# Nanobody substitutions against a DUF5678 domain-containing protein

An aspartate on a short helical stretch marks this site on the target, a DUF5678 domain-containing protein, and is followed by a loop rich in hydrophobic residues. The binder is a nanobody (VHH). All structures and substitution effects described here come from computation, and none is measured experimentally.

Target sequence: MTKYKKYFQEMRGANQEAFKQFRKIHDLFATDRVRYQDDFNREGQKIMEIIQEWEKRLCSRMEGGKNSVYSANLSEKFRNEIRSEFPKIDLVGVRLTFAA

Starting nanobody: ELQLVESGGGLVQAGGSLTVSCAASGFTFSSYWLGWSRQAPGKERELVAAISSGGLTEYADTVKGRFTISRDNAKNTLYLQMNSLKPEDTAMYYCAATDERNRYIDLLWPAYWGQGTQVTVSG

Computed backbone of the complex, before any changes:
Amino acid sequence: MTKYKKYFQEMRGANQEAFKQFRKIHDLFATDRVRYQDDFNREGQKIMEIIQEWEKRLCSRMEGGKNSVYSANLSEKFRNEIRSEFPKIDLVGVRLTFAA
Amino acid sequence: ELQLVESGGGLVQAGGSLTVSCAASGFTFSSYWLGWSRQAPGKERELVAAISSGGLTEYADTVKGRFTISRDNAKNTLYLQMNSLKPEDTAMYYCAATDERNRYIDLLWPAYWGQGTQVTVSG
């Protein structure tokens, strides 16, 4: 288990109810975007706030703060662990309009 | 300053394949939603495909399974591989970029467009 996967699991463990709710909406959204778009964005925004806070902590622990080259790389690896569990996470707060 | 330049369009027979490209200058793609839209004569412009900074791809139903969007952040280049082309795919193809940090992601009316590259599919 990578340290980024372990860190992601710690974040989920500390925020169990929020991630449980988001998993449910994420999977429904993946099957029917139009129906679940608003719920997905609402629950997803809560998750994004948690992710941002934990991302700040991760970057601060490596010293050099947000402007470090190491901080940018850490953020990307952490985000990739999240994307492996929640493939649609990048669509939180997004409305793509495809023609009928 | 900020520019998007499409290329790779041309004439192709129905059932054929073509790859169009979009090169960015003046900025890096890494934090941008990217997309391809198209406009046929007398028709509304429509979003064809989009790709997030993290590699998540989304497609219009009319092209799903035939078109593949991809990005190469190191080369600041966006691609659209188009297979099994139909006469209905004939259009000017535009690439688009919008910052993923924007409150609203709109790839039909983005902050940055290219001039387009023409794809013509003959039956």
């Amino acid at each position: 288990m990578t340290k980024y996967k372990k860190y992601f699991q710690e974040m989920r463990g500390a925020n169990q109810e929020a991630f449980k709710q988001f998993r449910k909406i994420h999977d429904l959204f993946a099957t029917d975007r139009v129906r679940y778009q608003d719920d997905f964005n609402r629950e997803g925004q809560k998750i994004m706030e948690i992710i941002q806070e934990w991302e700040k902590r991760l970057c601060s622990r490596m010293e050099g703060g947000k402007n470090s080259v190491y901080s940018a790389n850490l953020s990307e690896k952490f985000r990739n662990e999240i994307r492996s569990e929640f493939p649609k996470i990048d669509l939180v707060g997004v409305r793509l309009t495809f023609a009928a | 300053e900020l520019q998007l330049v499409e290329s790779g369009g041309g004439l192709v027979q129905a059932g054929g394949s073509l790859t169009v490209s979009c090169a960015a200058s003046g900025f890096t793609f890494s934090s941008y939603w990217l997309g391809w839209s198209r406009q046929a004569p007398g028709k509304e412009r429509e979003l064809v495909a989009a790709i997030s900074s993290g590699g998540l791809t989304e497609y219009a139903d009319t092209v799903k399974g035939r078109f593949t969007i991809s990005r190469d952040n190191a080369k600041n280049t966006l691609y659209l591989q188009m297979n099994s082309l139909k006469p209905e795919d004939t259009a000017m193809y535009y690439c688009a970029a919008t910052d993923e940090r924007n409150r609203y992601i709109d790839l039909l009316w983005p902050a940055y467009w290219g001039q387009g590259t023409q794809v013509t599919v003959s039956g």

Numbering is sequential along each chain and follows no antibody scheme. In the starting model, binder S52 hydrogen-bonds to the aspartate, target D90, which binder W33 and L56 also touch. Binder E58 pairs with target R33 and K88, while several framework and CDR residues lie against the target loop from V94 to A99.

## E58D/I105H

The mutant E58D/I105H is a far poorer predicted binder than the starting design. In CDR2, E58 forms salt bridges with target R33 and K88 and rests against L91, L96 and F98, while I105 in CDR3 contacts target V94. The mutant cannot be placed reliably. A shorter acid may miss its partners and histidine may suit valine poorly, but the effects are not separated.

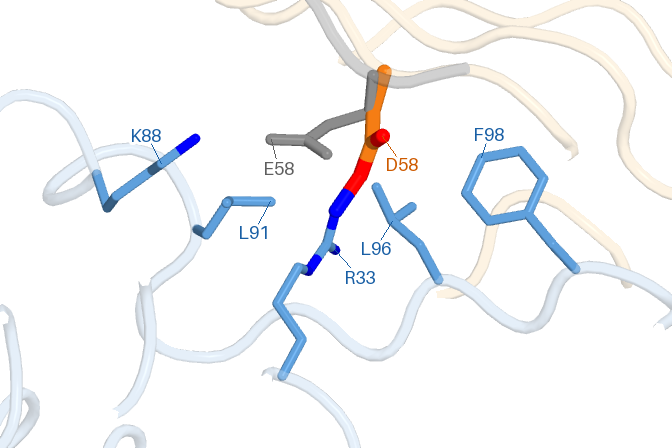
E58D beside target R33, K88, L91, L96 and F98, with the old side chain gray, the new one orange and target residues blue. Here and below, any dashes link polar atoms that lie close in one sampled model; the text counts only contacts that most of the models share.

## G54Y/L56G

Predicted affinity is lower with G54Y/L56G in CDR2. G54 only grazes target R83 and D90, whereas L56 covers K88, D90 and L91. No dependable complex emerges for the mutant. Loss of the leucine surface, crowding by tyrosine, or both could be responsible.

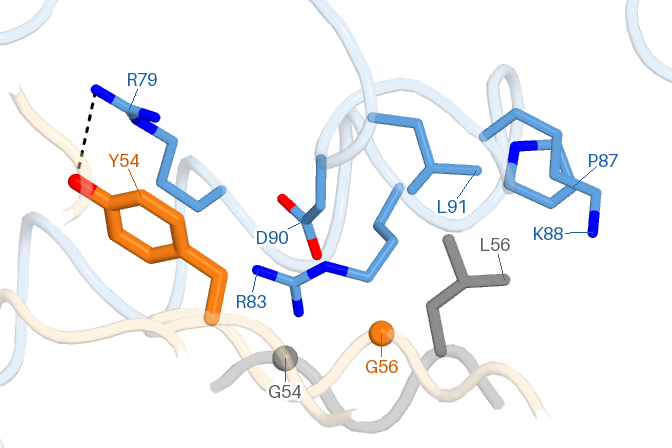
G54Y/L56G with target R79, R83, P87, K88, D90 and L91.

## L107F

L107F in CDR3 makes the modelled interaction stronger and is carried forward. The leucine scarcely reaches target L96, but phenylalanine sits against it. The broader ring probably buries this hydrophobic side chain more fully.

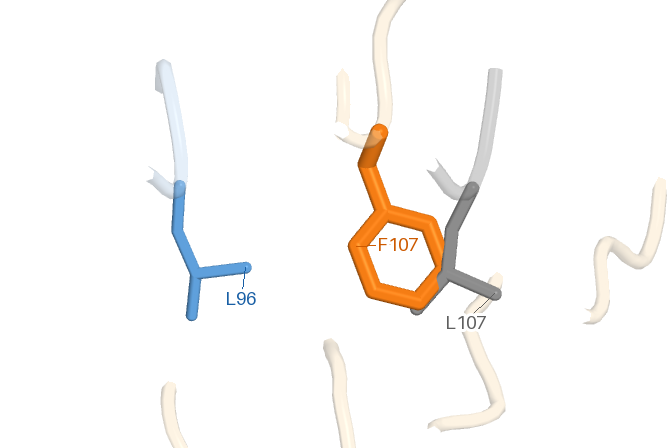
L107F with target L96.

## L56F

The predicted effect of L56F is strongly negative. Leucine lies across target K88, D90 and L91, and with phenylalanine the binding arrangement becomes uncertain. Both side chains are hydrophobic, so the size or shape of the ring is the likely difficulty.

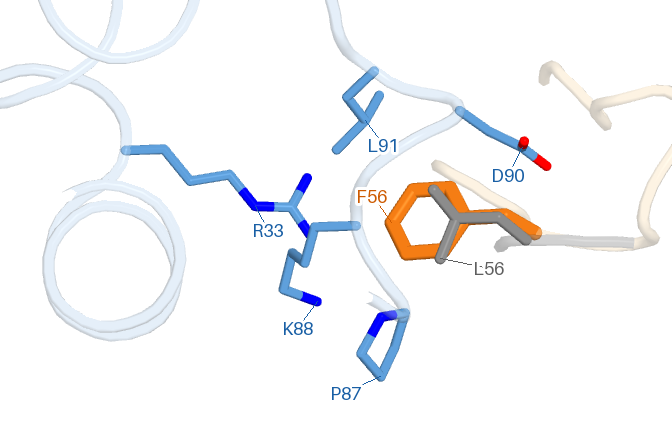
L56F with target R33, P87, K88, D90 and L91.

## G55N

G55N leaves predicted affinity essentially unchanged and is not retained. This CDR2 glycine has only marginal contact with target D90, and asparagine forms no lasting contact. The added side chain seems to be accommodated without contributing anything.

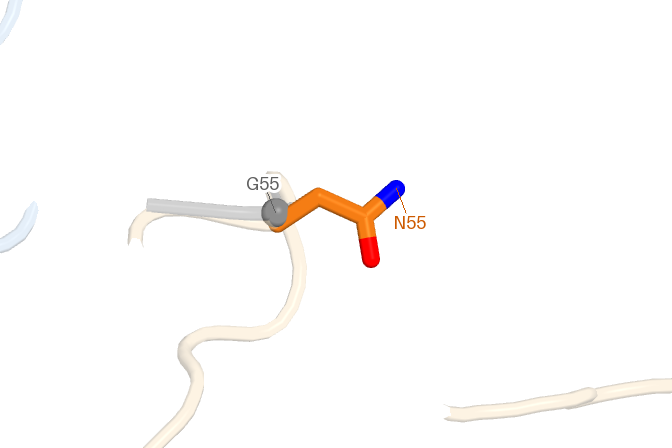
G55N, with no target residue near enough to be drawn.

## P110D

P110D gives a better predicted binder and joins L107F in the best design so far. Neither proline nor aspartate at this CDR3 position consistently touches the target, but binder Y104 gains contact with target N41. The benefit may be indirect, with removal of the proline's backbone constraint letting the loop settle differently.

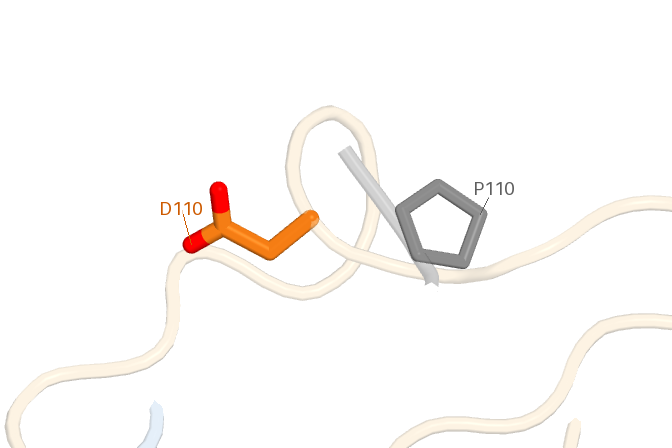
P110D, with the old binder laid onto the new pose and no target residue near enough to be drawn.

## I105L

The modelled interaction gets weaker with I105L. In the best design so far, I105 forms main-chain hydrogen bonds with target G93 and R95 and leans on V94. Leucine keeps the bonds but loses the V94 contact, and a new hydrogen bond from binder R103 to target Q45 does not compensate. The β-branched isoleucine may better suit this strand-like pairing.

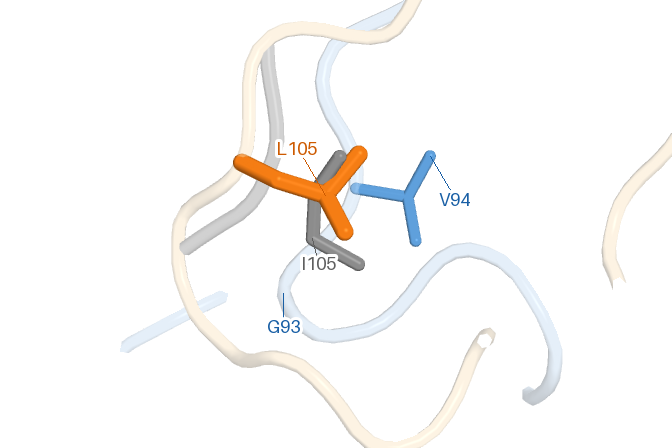
I105L with target G93 and V94.

## G54I/Y104A

Predicted affinity is much lower for G54I/Y104A. In CDR3, Y104 rests on target N41 and G93 and shares a backbone hydrogen bond with G93, while binder G54 skims target R83 and D90. The mutant has no reliable placement. Losing the aromatic ring or adding bulk in place of glycine could each disturb the fit.

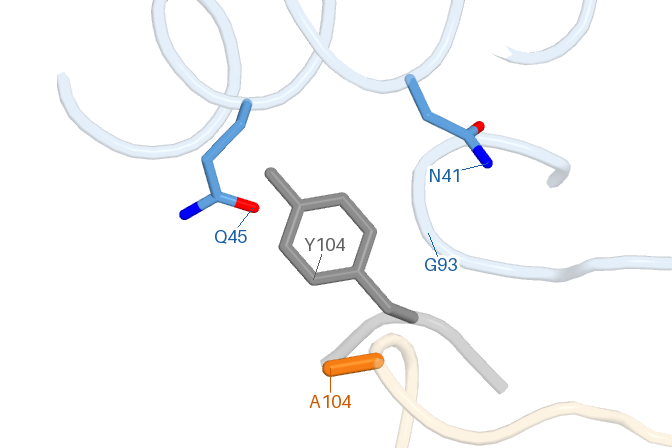
Y104A with target N41, Q45 and G93.

## Y104A/F107L

Y104A/F107L has a large negative predicted effect. It removes the ring lying against target N41 and G93 together with the ring covering target L96, and the resulting complex is too uncertain to interpret. Position 107 is already seen to favor phenylalanine, so the share due to Y104A remains unknown.

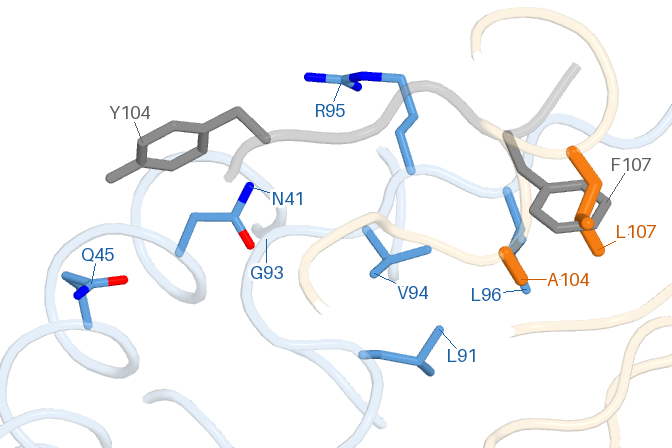
Y104A/F107L laid onto the earlier design's pose, with target N41, Q45, L91, G93, V94, R95 and L96.

## T98A/E100S

Predicted affinity is higher with T98A/E100S, and both CDR3 substitutions enter the best design so far. Position 98 has no stable target contact before or after, and S100 only brushes target V94, which E100 does not engage. Elsewhere, the backbone of binder G54 gains a hydrogen bond to target D90, and binder Y104 gains one to the backbone of target N41. The smaller side chains may let the loops seat better, though neither can be credited alone.

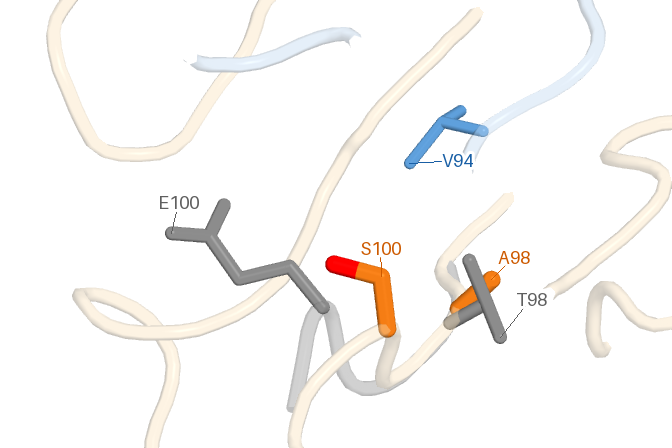
T98A/E100S with target V94.

## I105L/F107L

With I105L/F107L, the modelled interaction gets much weaker. The leucines preserve the main-chain bonds to target G93 and R95 and still touch V94 and L96, but binder Y104 loses its hydrogen bond to the target N41 backbone. These contacts explain little of so large a drop, although its direction agrees with the single substitutions at both positions.

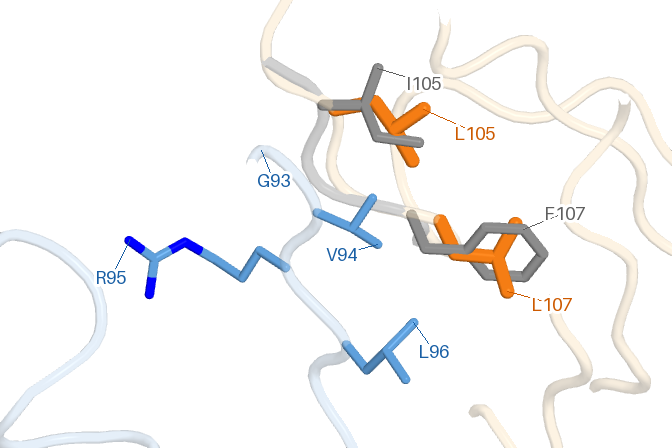
I105L/F107L with target G93, V94, R95 and L96.

## S52L

S52L in CDR2 yields a far poorer predicted binder. Leucine touches target D90 and L91 but cannot replace the serine's hydrogen bond to D90. Binder W33 in CDR1 also loses its contacts with both residues, including a hydrogen bond to the D90 backbone, which suggests that leucine displaces it. New contacts from binder E46 to target A99 and binder Y104 to target G93 do not offset the loss.

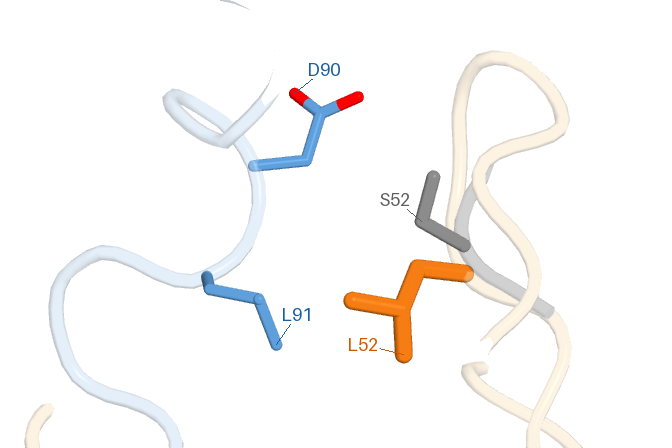
S52L with target D90 and L91.

## S52Y

S52Y lowers predicted affinity sharply. The serine hydrogen-bonds to target D90, whereas the tyrosine mutant finds no trustworthy binding arrangement. Tyrosine retains a hydroxyl but carries it much farther from the backbone. Taken with S52L, this suggests room for only a small side chain.

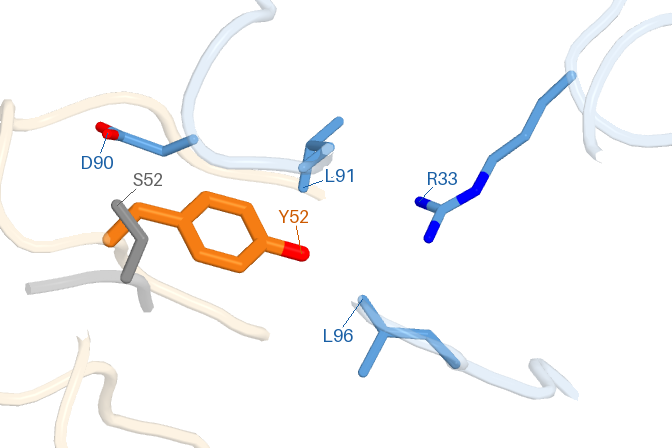
S52Y with target R33, D90, L91 and L96.

## A111F

The predicted effect of A111F in CDR3 is negative. Neither side chain keeps a contact with the target, and binder L108 newly meets target T97. The contacts do not account for the decline.

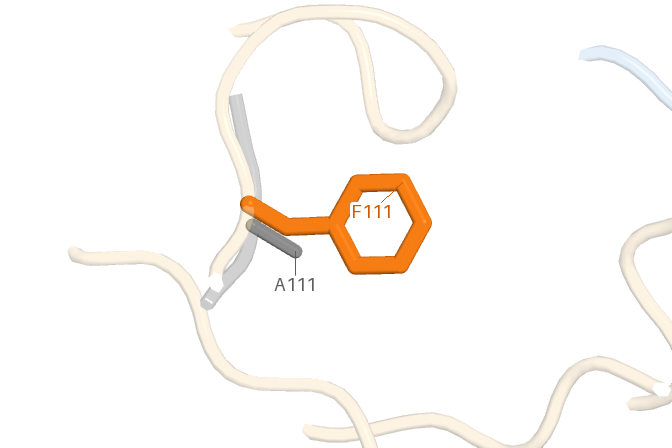
A111F, with no target residue near enough to be drawn.

## S100F

The S100F mutant is a poorer predicted binder. Phenylalanine presses against target V94, which serine only just reaches, so the added hydrophobic contact brings no net gain. Given the earlier replacement of glutamate, a small residue here may best suit the shape of CDR3.

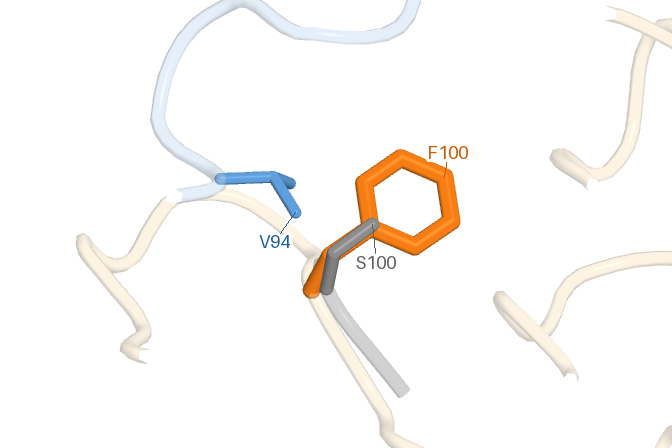
S100F with target V94.

## L56Q

L56Q weakens the modelled interaction. Leucine sits firmly against target K88 and L91, while glutamine makes only glancing contact with P87, K88 and D90. The hydrogen bond from the binder G54 backbone to target D90 also disappears. With the glycine and phenylalanine mutants, this points to a preference for a medium-sized aliphatic side chain.

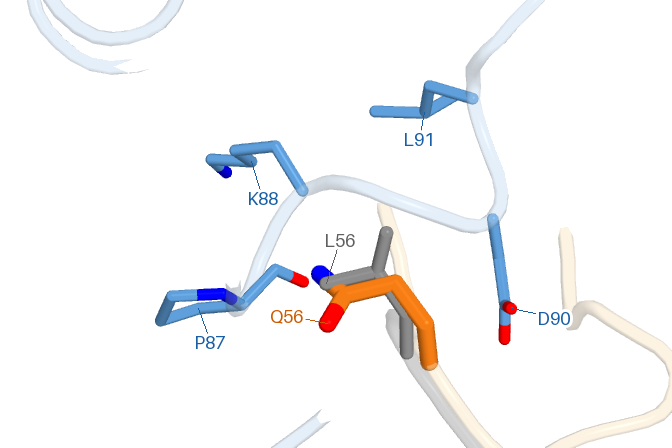
L56Q with target P87, K88, D90 and L91.

## T98A/E100S/L107F/P110D

The best design overall carries T98A/E100S/L107F/P110D. It is a far better predicted binder than the starting nanobody, and its interface is modelled with confidence.

Final sequence: ELQLVESGGGLVQAGGSLTVSCAASGFTFSSYWLGWSRQAPGKERELVAAISSGGLTEYADTVKGRFTISRDNAKNTLYLQMNSLKPEDTAMYYCAAADSRNRYIDFLWDAYWGQGTQVTVSG

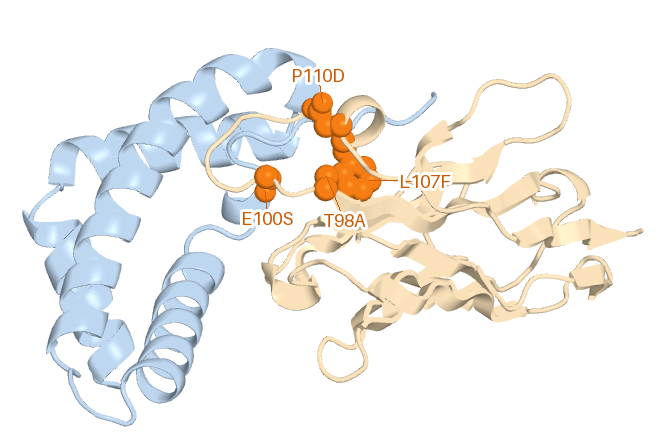
The whole final complex, with the target pale blue, the binder pale orange and the T98A/E100S/L107F/P110D side chains as orange spheres.

## What the target wants from a binder

Around target D90, the predictions favor a close-fitting set of hydrogen-bond donors: a small serine at binder position 52, the G54 backbone and W33, which also covers target L91, V94 and L96. Leucine is preferred at binder position 56, against target K88 and L91. Binder E58 supplies a long acidic side chain for target R33 and K88, although it is never varied alone.

Along the target loop, the models favor CDR3 backbone pairing with G93 and R95. Binder I105 rests on target V94, binder F107 on target L96, and binder Y104 on target N41 and G93. Binder L47, A50 and A60 complete the nonpolar surface over target L96 and F98. Away from the main contacts, the small pair A98/S100 and aspartate in place of P110 are favored in the binder, probably through loop shape.

The predictions argue against bulk at binder position 52, an aromatic or polar replacement at 56, leucine at 105 or 107, and phenylalanine at 100 or 111. Among the phenylalanine substitutions, only the one facing target L96 raises predicted affinity.